The starting design is a 113-residue nanobody (VHH), modelled against an Lrp/AsnC family transcriptional regulator from Desulfurococcaceae. Its three CDR loops and part of its framework lie against a patch of helices and loops.

Target sequence: MKTRNDLVNKKDVIILRELSINARTPITKIAKVLSISDVAVKRRLVKLEENGVIKKYTYIANNKKLGYDIVAIIGINTTPDKTLDVIKLIKERDDVTFIALSSGDHNILVEIWSKNSEELSKVVEDLRGIPGVTAVYPAIILDVIKEREPIPQRFLKEALEEGS

Starting nanobody: EVQLVESGGGVVQPGGSLRLSCVASRIDFSSVNMAWYRQTPGNQRDWLATITSKGSSMYADSVKGRFTVSRDNAKNTVYLQMNSLRPEDTALYYCRDWPGSYWGQGTLVTVSS

Numbering is sequential along each chain, not an antibody scheme. Nanobody residues Trp47, Met58 and Trp98 gather around the target's Leu89, while Asn33 hydrogen-bonds to the backbone of the target's Glu92. The nanobody's Asp61 and Arg96 form salt bridges with target Lys82 and Asp126, respectively.

All structures, and all judgements of whether binding rises, falls or holds, are computed rather than measured. Each mutant is built from and compared with the reference, the best design so far. Mutated residues belong to the nanobody, and the partners they touch belong to the target.

## T52N, M58I, R96N

In CDR2, Thr52 rests against Glu92, and Met58 spans Lys88, Leu89 and Glu92. In CDR3, Arg96 pairs with Asp126. The mutant is predicted to destabilize binding. No reliable pose emerges, possibly because a short, neutral asparagine cannot replace the salt bridge.

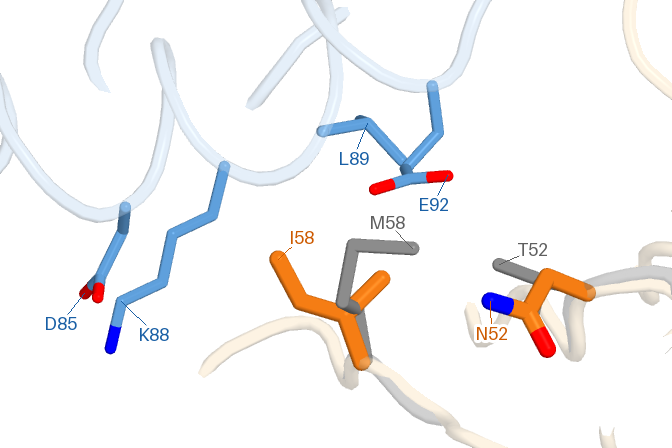
M58I and T52N are overlaid on the earlier pose near Lys88, Leu89 and Glu92, with old side chains gray, new ones orange and target residues blue. Each close-up shows one of several predicted models, with close polar atoms joined by dashes; some don't hold up in repeat predictions, and the text doesn't count them.

## N33I, T50R, W98Y

Asn33 in CDR1 bonds to the Glu92 backbone, Thr50 in CDR2 grazes Leu89, and Trp98 in CDR3 covers Leu89, Glu92 and Arg93. Scoring suggests poorer binding, and the placement is uncertain. Isoleucine lacks a hydrogen-bonding side chain, and arginine may suit Leu89 badly.

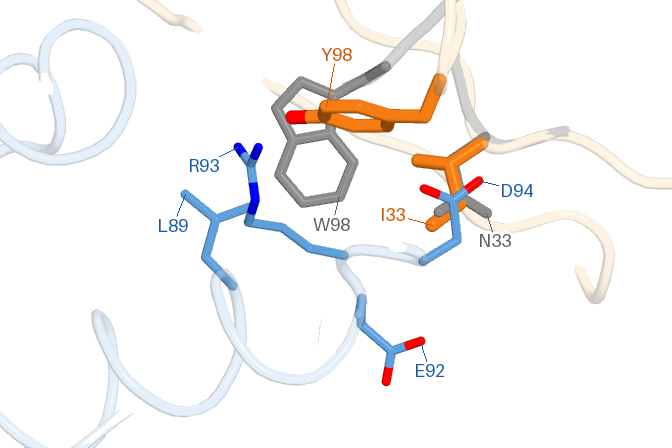
W98Y and N33I are overlaid on the earlier pose near Leu89, Glu92 and Arg93.

## T50M, M58F, P99S

Thr50 only brushes Leu89, Met58 lies along the same helix, and Pro99 in CDR3 touches Arg93. Following these mutations, the nanobody is expected to bind far more tightly, and it becomes the reference.

Met50 reaches Glu92, Phe58 covers Lys88 and Leu89, and Ser99 hydrogen-bonds to the backbone and side chain of Asp94. Binder Trp98 gains a bond to the Leu89 backbone. Unlike proline, serine can donate hydrogen bonds, so better polar pairing and fuller packing may both contribute. The gain comes despite like charges approaching: binder Arg96 nears target Arg93, and binder Asp97 nears target Asp94.

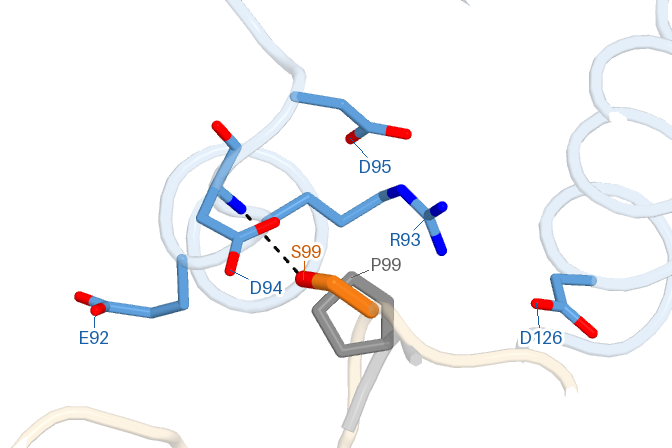
P99S is shown beside target Arg93, Asp94 and Asp95.

## F58W, R96H, S99K

Phe58 covers Lys88 and Leu89, Arg96 pairs with Asp126, and Ser99 bonds to Asp94. The predicted verdict is strongly destabilizing, with no dependable pose. Histidine is short and mostly uncharged, probably a poor substitute for arginine.

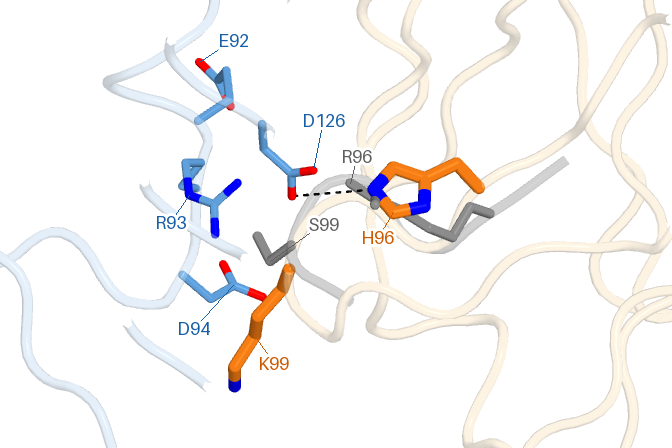
S99K and R96H are shown near Asp94 and Asp126.

## F58W, R96L, S101R

Alongside the Phe58 packing and the Arg96 salt bridge, this mutant alters Ser101 in CDR3, which skims Lys122. Scoring suggests much poorer binding. The complex is unresolved, but leucine cannot pair with Asp126, and Arg101 could repel Lys122.

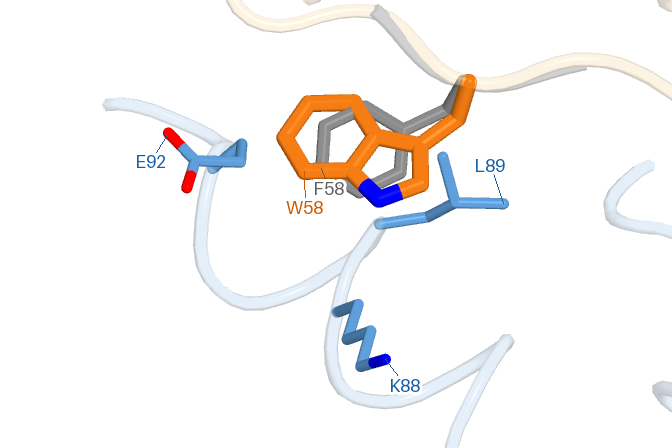
F58W is overlaid on the earlier pose beside Lys88 and Leu89.

## R96M, W98E, S99T

Arg96 holds Asp126, Trp98 contacts Leu89, Glu92, Arg93 and Ile130, and Ser99 holds Asp94. This nanobody is expected to bind far less tightly and finds no convincing position. Glutamate would put a charge where a large ring meets nonpolar surface.

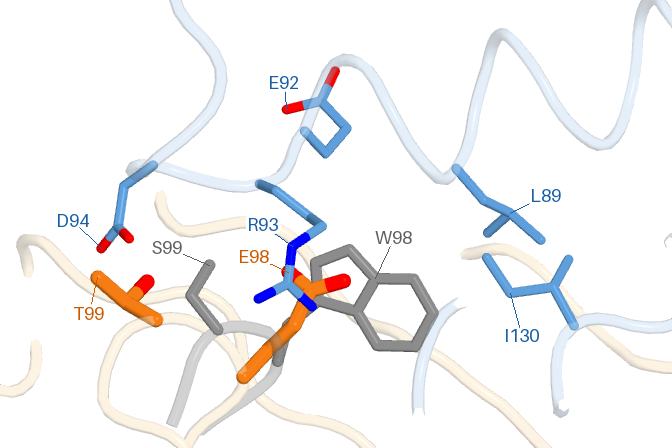
W98E and S99T are overlaid on the earlier pose near Leu89, Asp94 and Ile130.

## T52K, F58M, W98H

Thr52 touches Glu92, while Phe58 and Trp98 share Leu89. The change is computed to be strongly destabilizing, and the pose is uncertain. Arg96 remains, so it is evidently not enough, and shrinking both aromatics may leave Leu89 poorly covered.

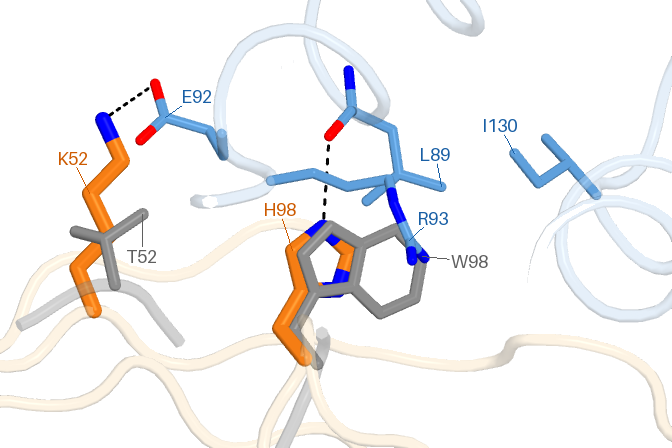
W98H and T52K are shown near Leu89, Glu92 and Ile130.

## F58Y, R96Y, S99G

Phe58 lies over Lys88 and Leu89, while Arg96 and Ser99 engage Asp126 and Asp94. Scoring points to much weaker binding, without a trustworthy structure. Losing both the charge and the serine hydroxyl may leave these aspartates without good partners.

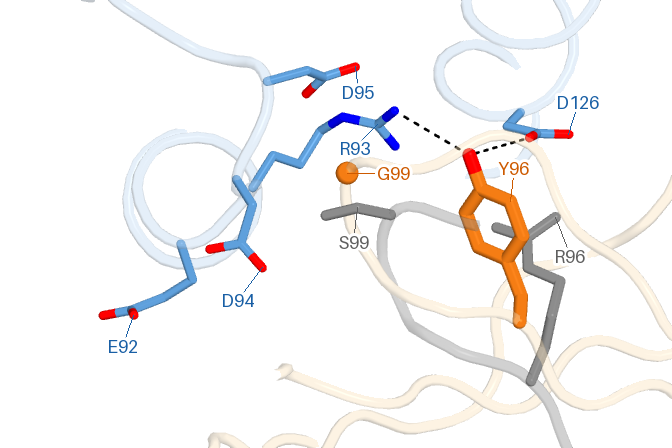
S99G and R96Y are shown near Asp94 and Asp126.

## N33P, G100R, S101T

Asn33 bonds to the Glu92 backbone, and Gly100 and Ser101 lightly touch Asp126 and Lys122. The mutant is expected to bind far less tightly.

The pose shifts. Pro33 touches Glu92 without the hydrogen bond, Arg100 forms a salt bridge with Asp94, and Thr101 still grazes Lys122. Binder Ser53 gains bonds to Glu92 and Met50 moves from Glu92 to Leu89, but Trp47 leaves Leu89 and Phe58 leaves Lys88. The new polar contacts apparently do not repay what is lost.

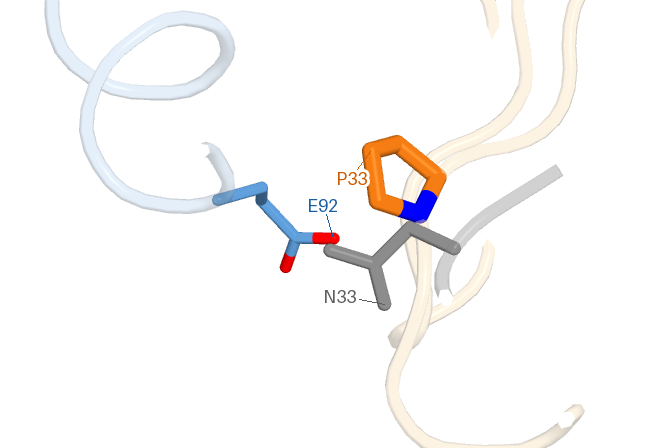
N33P is shown beside target Glu92.

## F58Y, S99T, S101G

Phe58 covers Lys88 and Leu89, Ser99 bonds to Asp94, and Ser101 brushes Lys122. The predicted effect is strongly destabilizing. Tyr58 keeps the same partners, but Thr99 touches Asp94 without hydrogen bonding and Gly101 makes no lasting contact. The missing bonds are a plausible cause, perhaps because threonine's extra methyl group misorients its hydroxyl.

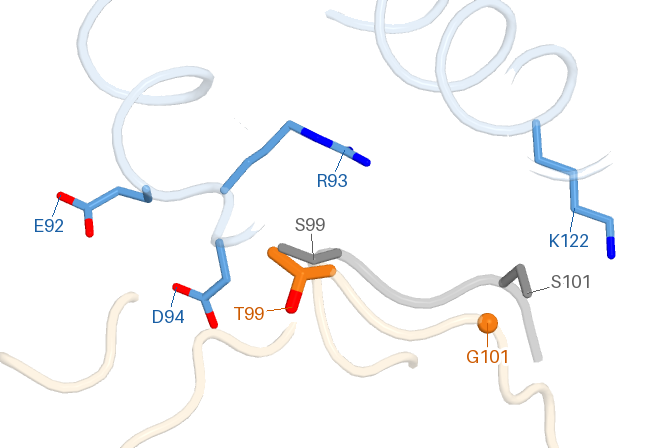
S99T and S101G are shown near Asp94 and Lys122.

## N33I, R96L, S101R

Asn33 bonds to Glu92, Arg96 pairs with Asp126, and Ser101 borders Lys122. Scoring suggests much poorer binding, and no pose is well supported. Two polar anchors become hydrocarbon, which may suffice to explain the loss.

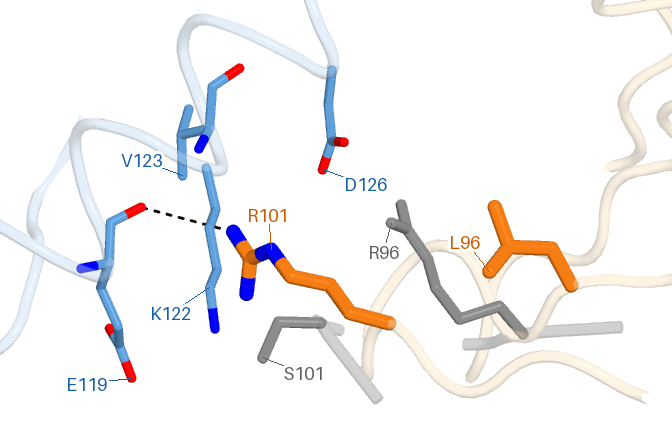
S101R and R96L are shown near Lys122 and Asp126.

## R96Y, W98P, S99P

These CDR3 positions hold Asp126, the surface around Leu89, and Asp94, respectively. The nanobody is expected to bind far less tightly and cannot be placed reliably. Adjacent prolines remove backbone hydrogen-bond donors and probably reshape the loop.

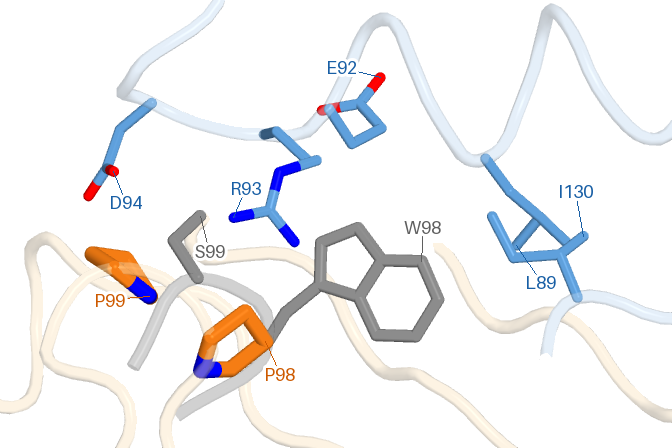
W98P and S99P are overlaid on the earlier pose near Leu89, Arg93 and Asp94.

## N33T, M50I, F58V

Asn33 and Met50 meet Glu92, and Phe58 meets Lys88 and Leu89. The computed verdict is strongly destabilizing, with no settled pose despite an intact CDR3. These shorter, branched side chains may fail to reach the helix.

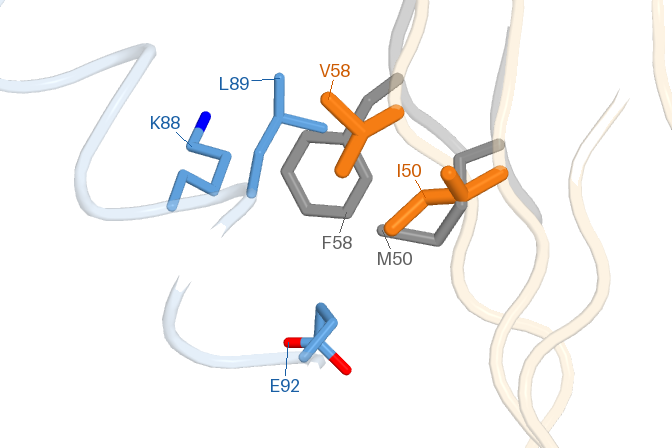
F58V and M50I are shown near Lys88, Leu89 and Glu92.

## R96N, S99Q, S101E

Arg96, Ser99 and Ser101 face Asp126, Asp94 and Lys122. Scoring indicates much weaker binding, and the arrangement is unclear. Glutamate might complement Lys122, but the loop also turns more negative beside two target aspartates.

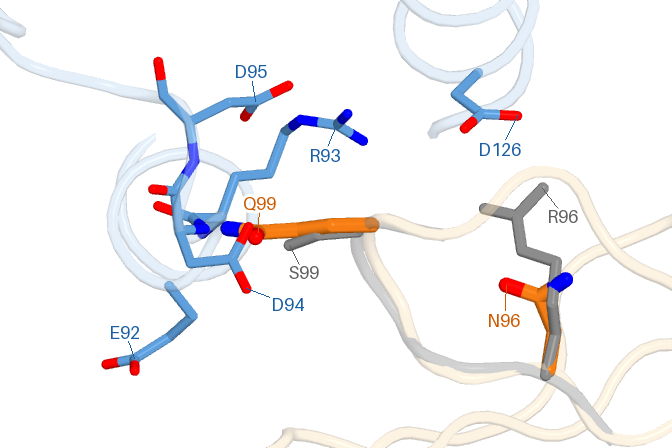
S99Q and R96N are overlaid on the earlier pose near Asp94 and Asp126.

## N33Y, R96T, S99D

The original residues make polar contacts with Glu92, Asp126 and Asp94, respectively. Binding is expected to be far less tight, and no credible pose appears. Besides the lost salt bridge, Asp99 would probably repel Asp94.

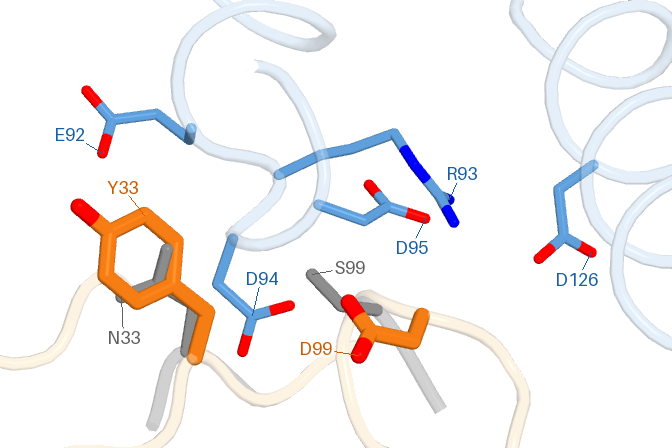
S99D and N33Y are overlaid on the earlier pose near Glu92 and Asp94.

## S31I, V32T, G100Y

Ser31 and Val32 in CDR1 have no persistent target contact, and Gly100 just reaches Asp126. The mutant is predicted to stabilize binding and becomes the reference.

None of the new side chains touches the target steadily, so their contacts do not explain the gain. Nearby, binder Ser99 adds a backbone hydrogen bond to Arg93, and Ser101 settles against Lys122. An indirect effect on loop shape is possible.

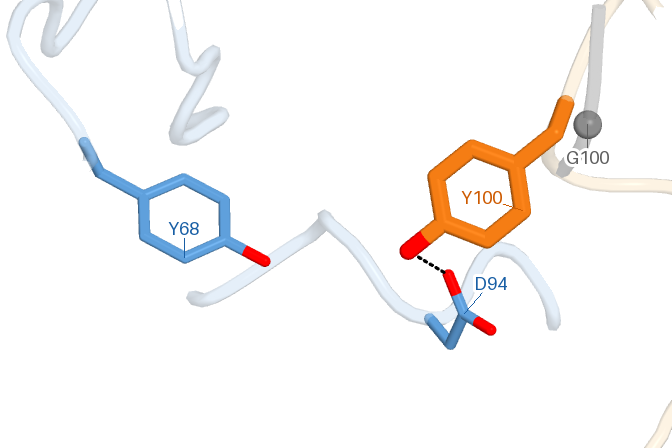
G100Y is shown with target Tyr68 and Asp94.

## R96Q, Y100R, S101N

Arg96 pairs with Asp126, Tyr100 has no stable partner, and Ser101 rests against Lys122. Scoring suggests much poorer binding, with an uncertain pose. A positive charge at position 100 apparently cannot stand in for the one at 96.

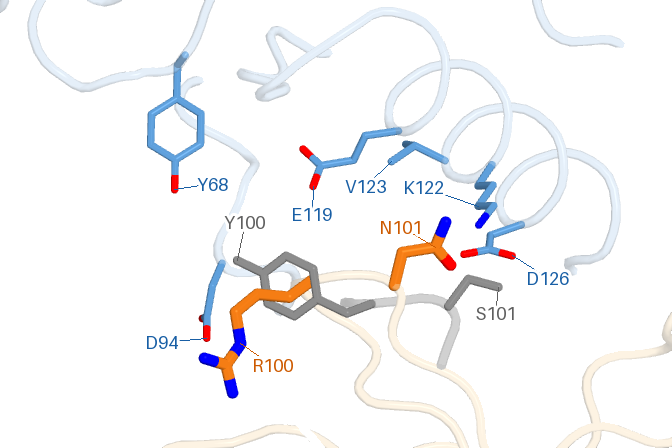
S101N and Y100R are shown near Asp94, Lys122 and Asp126.

## T52N, R96G, S99N

Thr52 touches Glu92, Arg96 pairs with Asp126, and Ser99 bonds to the Arg93 and Asp94 backbone. The nanobody is expected to bind far less tightly and lacks a reliable pose. Glycine removes the salt bridge and may loosen CDR3.

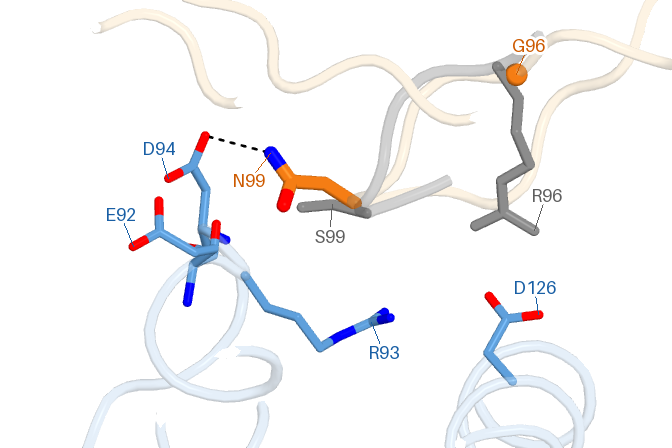
S99N and R96G are shown near Arg93, Asp94 and Asp126.

## What the predictions favor

The best design carries S31I, V32T, T50M, M58F, P99S and G100Y. It is predicted to bind far better than the starting nanobody, with a confidently modelled interface.

Final sequence: EVQLVESGGGVVQPGGSLRLSCVASRIDFSITNMAWYRQTPGNQRDWLAMITSKGSSFYADSVKGRFTVSRDNAKNTVYLQMNSLRPEDTALYYCRDWSYSYWGQGTLVTVSS

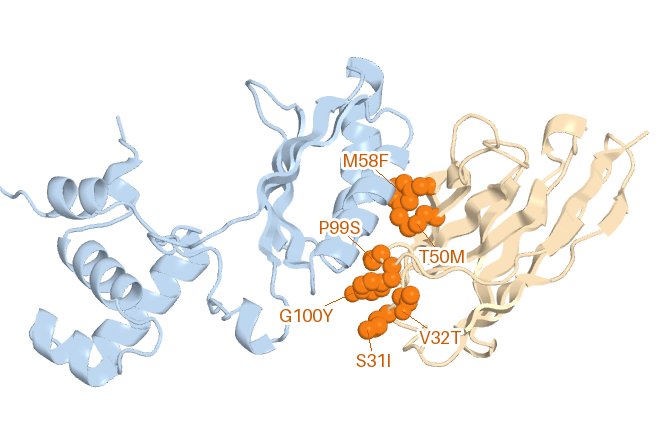
The final complex is shown with the target pale blue, the binder pale orange and the side chains changed from the start as orange spheres.

The predictions favor aromatic cover for the target's Leu89 and its neighbors, supplied by binder Trp47, Phe58 and Trp98, with Met50 and Thr52 against target Glu92. Around this core they favor Asn33 for the Glu92 backbone, a small serine at 99 for the Arg93–Asp94 loop, Ser101 beside Lys122, and salt bridges from Asp61 to Lys82 and Arg96 to Asp126.

They disfavor replacing Arg96 or Trp98, which always coincides with loss of a reliable pose, as well as exchanging Asn33 or Ser99, or giving up packing for a new salt bridge. Since every mutant combines three mutations, these preferences are inferences, and no single substitution has a demonstrated effect.